# Side-chain substitutions in a minibinder against YbeY

The target was the endoribonuclease YbeY from Riesia.

Target sequence: MKVYLSNIYRVSPEFIGFLNRKRFIKWIDRVLSYFSSEKEISIYIASLEEMRTLNRLYRGRDYPTNVLSFSSNDMRGFNFSFLGDLIICHEILKKEAKNQRKSIDSHWAHIIIHGCLHLLGIHHQNEIDLKKMESMEIKILKRLGYPNPFY

Starting binder sequence: MSMRERVREALREFRREIERMRDGVDAEALRRVYRRLERLVEAVGDPDLRAILIRAEMAYNSGRSYAERQQ

Modelled complex:
């Protein structure tokens, strides 16, 4: 499993220690334990302004969001093991964790797991798929020692 | 063509070149080019160019990962 961190400079000094490769690998490996061989994911941690601009340019929405996923389009002939990219806004995750009364650690774990499932092609386009995805998220988080995020 | 537009086109071409180059990619040379573009983008200060640069770096990481596995 390879994780690429492109821009960690945008976080506060106390959070820099939180965002390390080993922590991301632990979360991603738990998701991938349900699937075959090694996969690679790139993670970029964006500021609010970077996320708003990315969301506007690539999704047509002029406001920041917590995570954007870019699946490996059909670069299959290029890099079959590469699942894609996650762009995550730490500032939004901090606000969400506070508002939902969750630890920042558990909320980051949930957002990473959610993003990985999206890159694997698991979507929540209807209520049945949503419940299946949420059930997988709960199981994976529980195995990592985190509470159910939907309570 | 303005400096902003020239940088925008350079970033898009850099991304296209990375996506085309699966074999024999000189990762250090591409990293040097990326760092020069990053400095230019920051000097111009255009957020749209910054977003395009982020996507170009992510494409670079994908291409580098492929090249490493071929070795």
């Amino acid at each position: 499993m390879k994780v690429y961190l492109s821009n960690i400079y945008r976080v506060s000094p106390e959070f820099i220690g939180f965002l390390n490769r080993k922590r991301f690998i632990k979360w991603i490996d738990r998701v991938l334990s349900y699937f075959s061989s090694e996969k690679e994911i790139s993670i970029y941690i964006a500021s609010l302004e970077e996320m708003r601009t990315l969301n506007r340019l690539y999704r047509g929405r002029d406001y920041p969001t917590n995570v954007l996923s870019f699946s490996s389009n059909d670069m299959r002939g290029f890099n079959f093991s590469f699942l894609g990219d996650l762009i995550i806004c730490h500032e939004i995750l901090k606000k969400e964790a506070k508002n939902q009364r969750k630890s920042i650690d558990s909320h980051w774990a949930h957002i990473i797991i959610h993003g990985c499932l999206h890159l694997l092609g698991i979507h929540h386009q209807n209520e049945i798929d949503l419940k299946k995805m949420e059930s997988m998220e709960i199981k994976i988080l529980k195995r990592l020692g985190y509470p159910n995020p939907f309570y | 063509m303005s400096m902003r537009e020239r940088v925008r086109e350079a970033l898009r071409e850099f991304r296209r070149e990375i996506e085309r180059m699966r074999d024999g990619v000189d990762a250090e040379a591409l990293r040097r080019v990326y760092r020069r573009l990053e400095r230019l983008v920051e000097a111009v200060g255009d957020p749209d160019l910054r977003a395009i640069l982020i996507r170009a770096e992510m494409a670079y990481n994908s291409g580098r990962s492929y090249a490493e596995r071929q070795q």

All structures and changes in binding described here came from computation, not from measurement.

## Round 1: R55Q

The R55Q substitution made the modelled interaction much weaker than in the starting design. Binder Arg55, on helix 3, had lain against target Leu54, Tyr58 and Phe70 and formed a salt bridge with Asp85. With glutamine, the binder could not be placed reliably. The shorter, neutral side chain probably sacrificed both reach across that nonpolar surface and attraction to the acid.

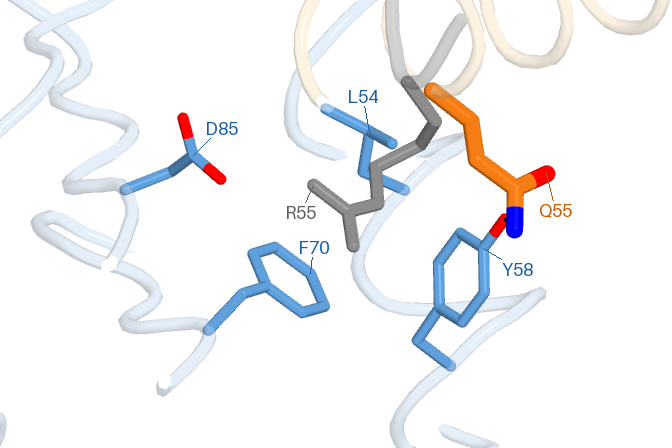
R55Q beside target Leu54, Tyr58, Phe70 and Asp85, with the old side chain gray, the new one orange and target residues blue. Throughout, dashed lines are the polar contacts of just the one model drawn; the text follows the consensus of the predictions, so the two can differ.

## Round 2: A51I and M58I

Together, A51I and M58I sharply weakened the modelled interaction. Binder Ala51 had nestled against target Thr53 and Leu54, and binder Met58 against target Tyr44, Asp85 and Ile87. The variant had no dependable binding position. Isoleucine branches close to the backbone, so it may have crowded the alanine's space or failed to follow the flexible methionine's path.

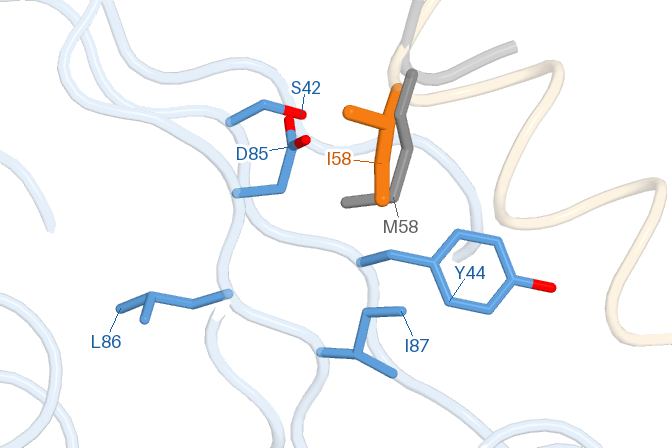
M58I overlaid on the earlier design's pose, with target Tyr44, Asp85 and Ile87.

## Round 3: S62A and S65R

With S62A and S65R, the modelled interaction became much stronger. Binder Ser62 had touched target Phe82, whereas Ala62 met Phe78. Binder Ser65 had hydrogen-bonded to target Glu40, whereas Arg65 reached the backbone of Leu5, despite approaching the target's like-charged Arg21. Binder Arg55 lost contact with target Leu54.

Alanine suits helices and aromatic neighbours, and arginine donates hydrogen bonds at long reach, so either could have helped. Both were carried forward in the new running best.

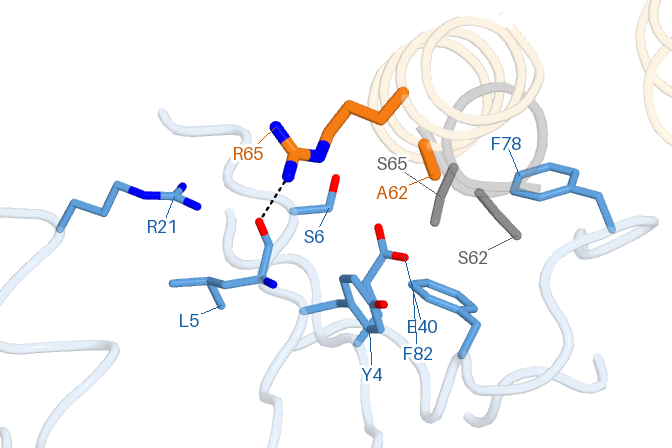
S62A and S65R with target Leu5, Arg21, Glu40, Phe78 and Phe82.

## Round 4: R22Q and R69N

Combining R22Q with R69N left the modelled interaction far weaker than in the running best. Binder Arg22, on helix 1, had rested against target Gly77, and binder Arg69 had formed a salt bridge with target Glu40. The variant's placement was uncertain. Asparagine could not supply that charge pair, a plausible cost, though the two substitutions' effects were not separated.

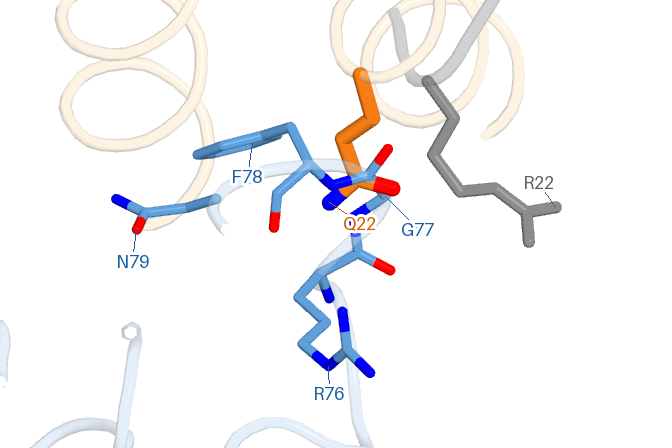
R22Q overlaid on the earlier design's pose, with target Arg76, Gly77, Phe78 and Asn79.

## Round 5: R69Y

On its own, R69Y greatly weakened the modelled interaction. No trustworthy arrangement of the complex emerged once tyrosine replaced the binder arginine paired with target Glu40. Tyrosine can donate a hydrogen bond but, like asparagine, carries no positive charge, suggesting that the salt bridge helped secure this end of helix 3.

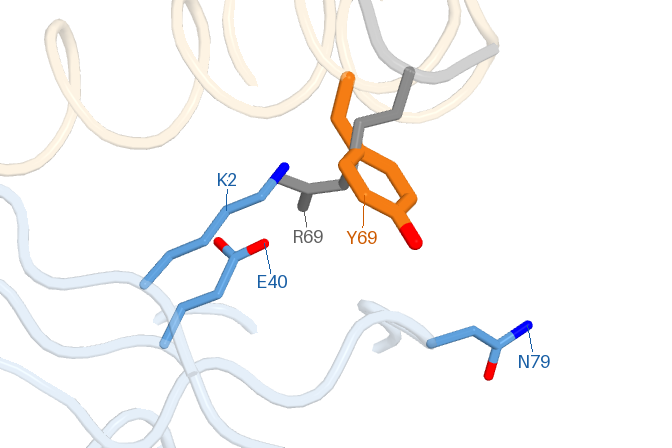
R69Y with target Lys2, Glu40 and Asn79.

## Round 6: I52Q and A59E

The modelled interaction was much weaker with I52Q and A59E. Binder position 52 only grazed target Leu57 and Tyr58 with either side chain. Binder Ala59 had touched target Met75, but Glu59 found no consistent partner.

The binder shifted, and its Met58 lost target Ser42 and Ile43. Binder Arg22 gained target Phe78 and a hydrogen bond to the Arg76 backbone, while binder Arg50 approached the target's like-charged Arg10. A larger, charged residue may have fitted poorly at 59, although I52Q could also have contributed.

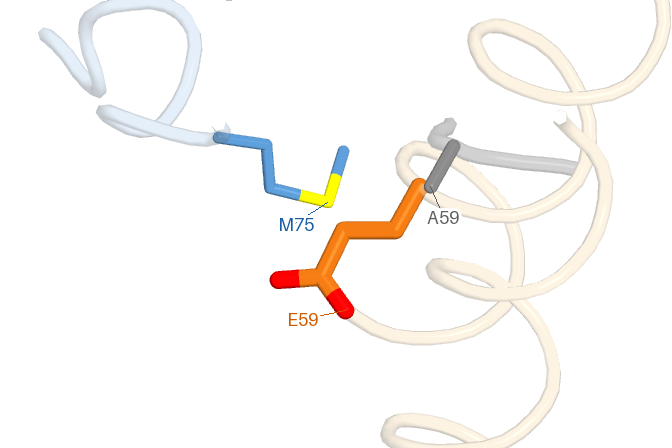
A59E with target Met75.

## Round 7: R55E

Reversing a charge with R55E produced a far weaker modelled interaction and left the binding position unresolved. In the running best, binder Arg55 lay against target Tyr58 and Phe70, without its original salt bridge. Glutamate, like glutamine, offered less length for covering those rings, and it may also have been repelled by nearby target Asp85.

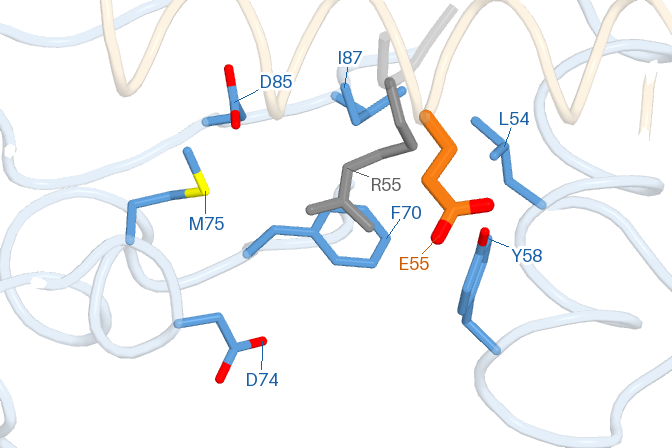
R55E with target Tyr58, Phe70, Asp74 and Asp85.

## Round 8: A51G

A51G removed just a methyl group, yet the modelled interaction weakened greatly. That group on binder Ala51 had fitted against target Thr53 and Leu54, and without it the binder had no convincing placement. Glycine probably left a gap and made the helix less stable. Alongside the earlier isoleucine variant, this suggested a space sized for alanine.

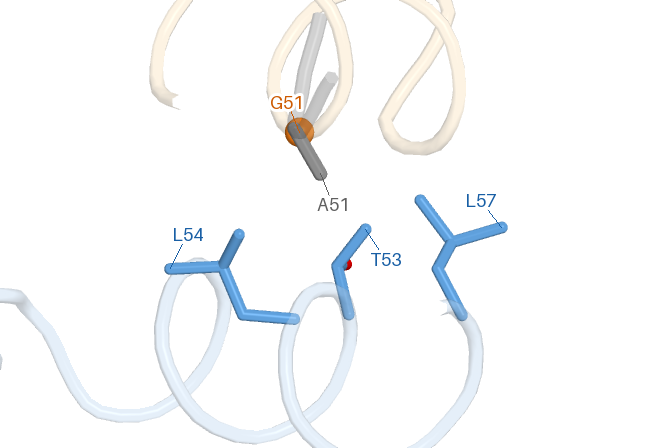
A51G with target Thr53, Leu54 and Leu57.

## Round 9: R65S

Restoring the original serine through R65S made the modelled interaction much weaker. Binder Arg65 had hydrogen-bonded to the backbone of target Leu5, close to Arg21, while the serine variant could not be positioned with confidence. Because binder Ala62 remained, this round showed that S62A alone was insufficient for the earlier gain. Arginine's reach probably mattered more than the nearby like charge.

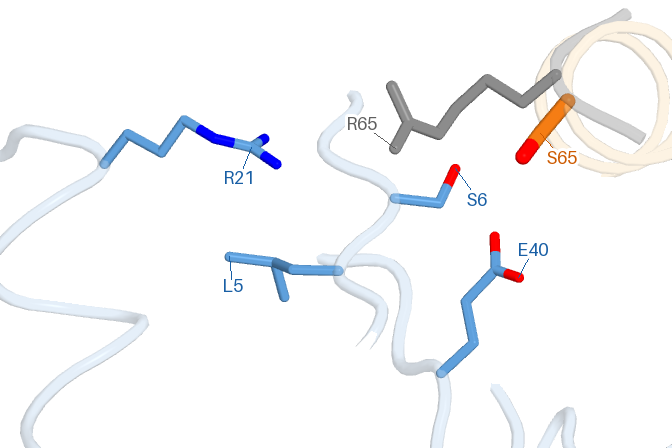
R65S overlaid on the earlier design's pose, with target Leu5, Ser6, Arg21 and Glu40.

## Round 10: G63A

G63A strengthened the modelled interaction. Binder Gly63 had only brushed target Phe78, but Ala63 settled against Met75. Binder Tyr66 also gained contact with target Met75, and binder Met21 with target Phe78. The added methyl group probably filled a small space against this target loop while steadying helix 3. The design became the running best, carrying S62A, S65R and G63A.

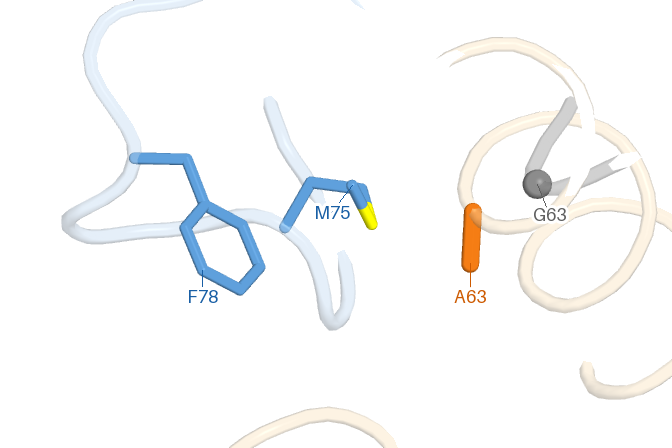
G63A with target Met75 and Phe78.

## Round 11: M58Y and A63W

Introducing M58Y and A63W weakened the modelled interaction severely. Binder Met58 had stretched across target Ser42, Ile43, Tyr44, Asp85 and Ile87, while binder Ala63 touched target Met75. No reliable complex was predicted with the aromatic replacements. Either rigid ring may have been too bulky for a site occupied by a pliable chain or a methyl group.

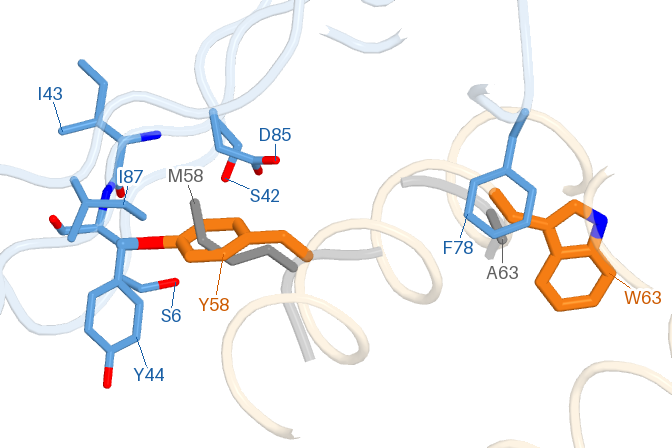
M58Y and A63W with target Ser42, Ile43, Tyr44, Phe78, Asp85 and Ile87.

## Round 12: M21Y

After M21Y, the modelled interaction was weaker. Binder Met21 had pressed against target Phe78, which Tyr21 only skimmed. Binder Ala63 picked up contact with that phenylalanine, but binder Tyr66 lost target Met75. Although aromatic rings can pair well, flexible methionine apparently accommodated this loop better.

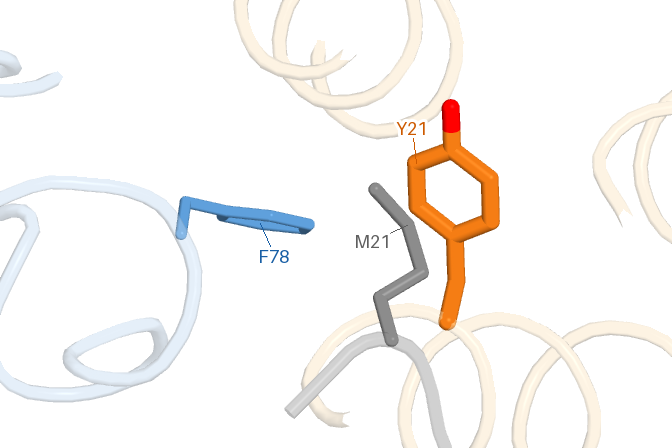
M21Y with target Phe78.

## Round 13: Y66S and R69Y

Pairing Y66S with R69Y gave a much weaker modelled interaction, with no dependable placement of the binder. Binder Tyr66 had covered target Met75, and binder Arg69 had paired with target Glu40. Serine offered little nonpolar surface, and tyrosine no charge. Since R69Y had already been damaging alone, this round revealed little about position 66 itself.

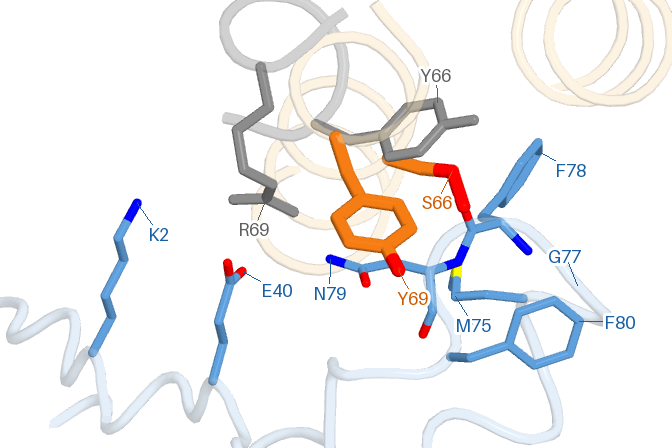
Y66S and R69Y with target Glu40, Met75, Phe78 and Asn79.

## Round 14: R22Q and R55K

R22Q and R55K together weakened the modelled interaction. Binder Gln22 touched target Phe78, as Arg22 had. Binder Lys55 retained Arg55's contacts with target Tyr58 and Phe70 but lost Leu54, and binder Tyr66 lost target Met75.

Unlike glutamine or glutamate at 55, lysine preserved a recognisable complex, perhaps because it remained long and positive. Its lack of arginine's broad, flat tip may have been a cost, though R22Q could have shared responsibility.

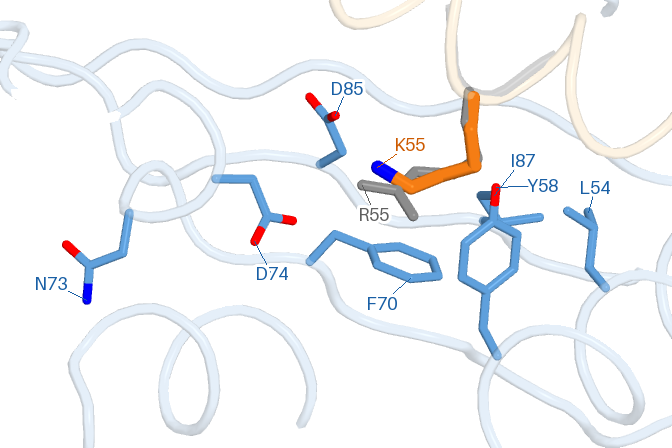
R55K with target Leu54, Tyr58, Phe70 and Asp85.

## Round 15: D48S and I52V

The modelled interaction grew far weaker with D48S and I52V. Binder Asp48 had formed a salt bridge with target Arg56 and touched Leu57, whereas Ser48 merely grazed these and Thr53. Binder Val52, like Ile52, made only glancing contact with target Leu57 and Tyr58.

Farther along the helix, binder Arg65 lost the salt bridge it had formed with target Glu40 in the running best and approached target Arg21. Binder Tyr66 lost target Met75, while binder Asn61 and Arg69 gained target Asn7 and Tyr4, respectively. Removing the acid at 48 may have loosened the whole helix's seating, but it was not tested alone.

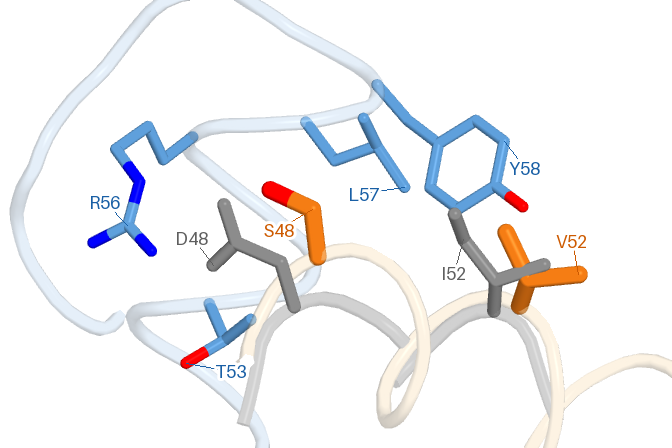
D48S and I52V with target Thr53, Arg56, Leu57 and Tyr58.

## Round 16: I18V and I54L

I18V and I54L, both chemically conservative, made the modelled interaction much weaker. Binder Ile18 had touched target Asp74, whereas Val18 met Phe78. Binder Leu54 kept Ile54's contact with target Tyr44 but lost Glu50. Binder Met58 also lost target Ile43, and binder Tyr66 lost target Met75. Small differences in length and branching may have disturbed the fit, though these contacts did not clearly explain so large a decline.

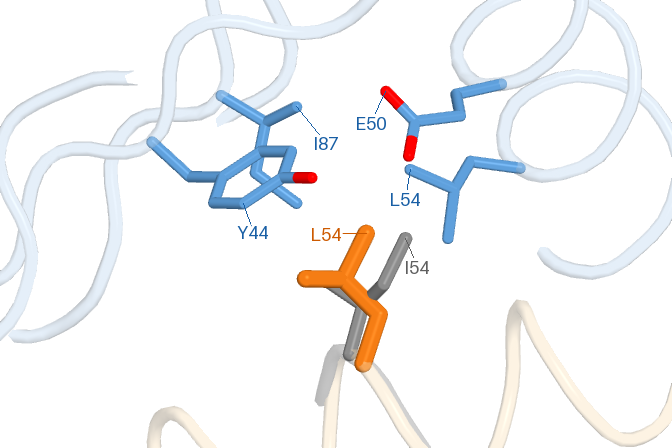
I54L with target Tyr44, Glu50, Leu54 and Ile87.

## Round 17: I18L and A51Q

With I18L and A51Q, the modelled interaction again weakened greatly. Binder Ile18 had adjoined target Asp74, and binder Ala51 had fitted against target Thr53 and Leu54, but the variant's position could not be established. Glutamine may have overfilled the alanine site, consistent with the other variants at 51. A contribution from the altered branching at 18 remained possible.

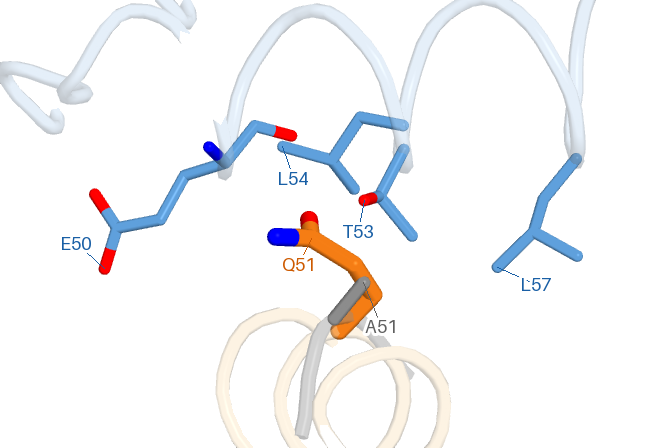
A51Q overlaid on the earlier design's pose, with target Glu50, Thr53, Leu54 and Leu57.

## Round 18: A59F

A59F caused a large weakening of the modelled interaction. Binder Ala59 had only lightly touched target Asp74 in the running best, and phenylalanine left the binder without a credible placement. Sparse contact evidently did not guarantee spare room. Both this ring and the earlier glutamate may have crowded the target loop containing Asp74 and Met75.

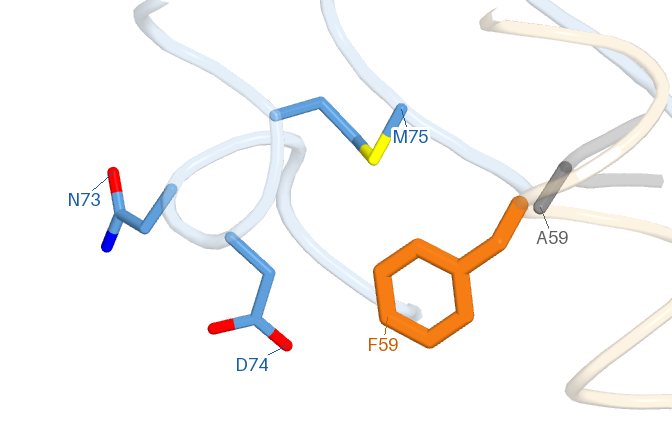
A59F with target Asn73, Asp74 and Met75.

## Round 19: I54M and R65K

Making I54M and R65K together left the modelled interaction much weaker and the complex poorly defined. Binder Ile54 had sat against target Tyr44 and Glu50. Binder Arg65 had lain along target Tyr4, formed a salt bridge with Glu40 and hydrogen-bonded to Ser42. Lysine kept the charge but lacked arginine's forked hydrogen-bonding tip, while methionine lacked isoleucine's compact branch. Either difference could have mattered.

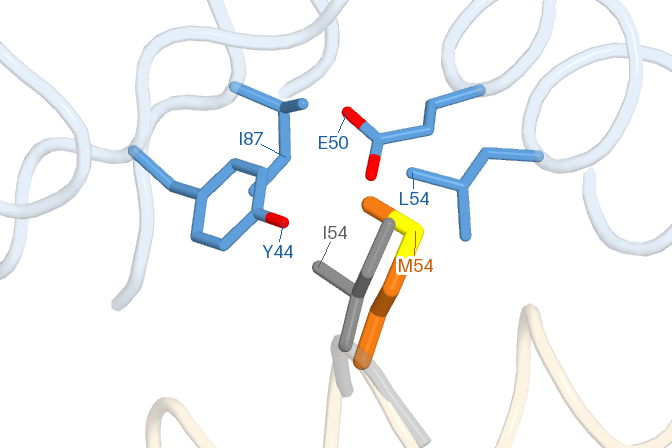
I54M with target Tyr44, Glu50, Leu54 and Ile87.

## The final design and what YbeY wants

The best design overall came from round 10 and carried S62A, G63A and S65R. Its modelled interaction was much stronger than the starting design's, and its interface was predicted with confidence.

Final binder sequence: MSMRERVREALREFRREIERMRDGVDAEALRRVYRRLERLVEAVGDPDLRAILIRAEMAYNAARRYAERQQ

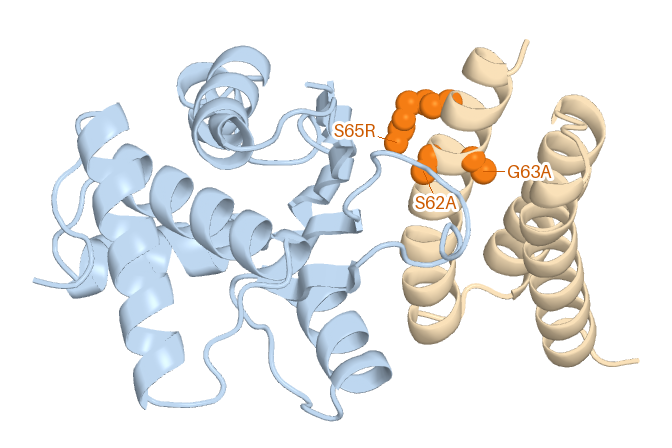
The final complex, with the target pale blue, the binder pale orange and side chains that differ from the start as orange spheres.

The predictions favored an interface carried by binder helix 3, with charge pairs at both ends. Binder Asp48 met target Arg56, while binder Arg65 and Arg69 met target Glu40. Between them, the preferred fit placed binder Ile54 against target Tyr44, long, positive Arg55 against target Leu54, Tyr58 and Phe70, and flexible Met58 across the target strands bearing Tyr44 and Ile87. Single substitutions supported the arginines at 55, 65 and 69, whereas evidence for 48, 54 and 58 came only from paired changes.

At close approaches, the predictions favored alanine: binder 51 against target Thr53 and Leu54, 59 beside target Asp74, and 63 against target Met75. Binder Ala62 adjoined target Phe82, though its own benefit was unproven. Binder Tyr66, together with Ile18, Met21 and Arg22 on helix 1, completed the contact with the target loop from Asp74 to Phe78.

The computed results argued against glycine at binder positions 51 and 63, bulky side chains at the tight alanine sites, tyrosine at 21, and removing the positive charges on helix 3 at 55, 65 or 69. Overall, they favored small helix-forming residues where the surfaces met closely and arginine where a side chain had to reach.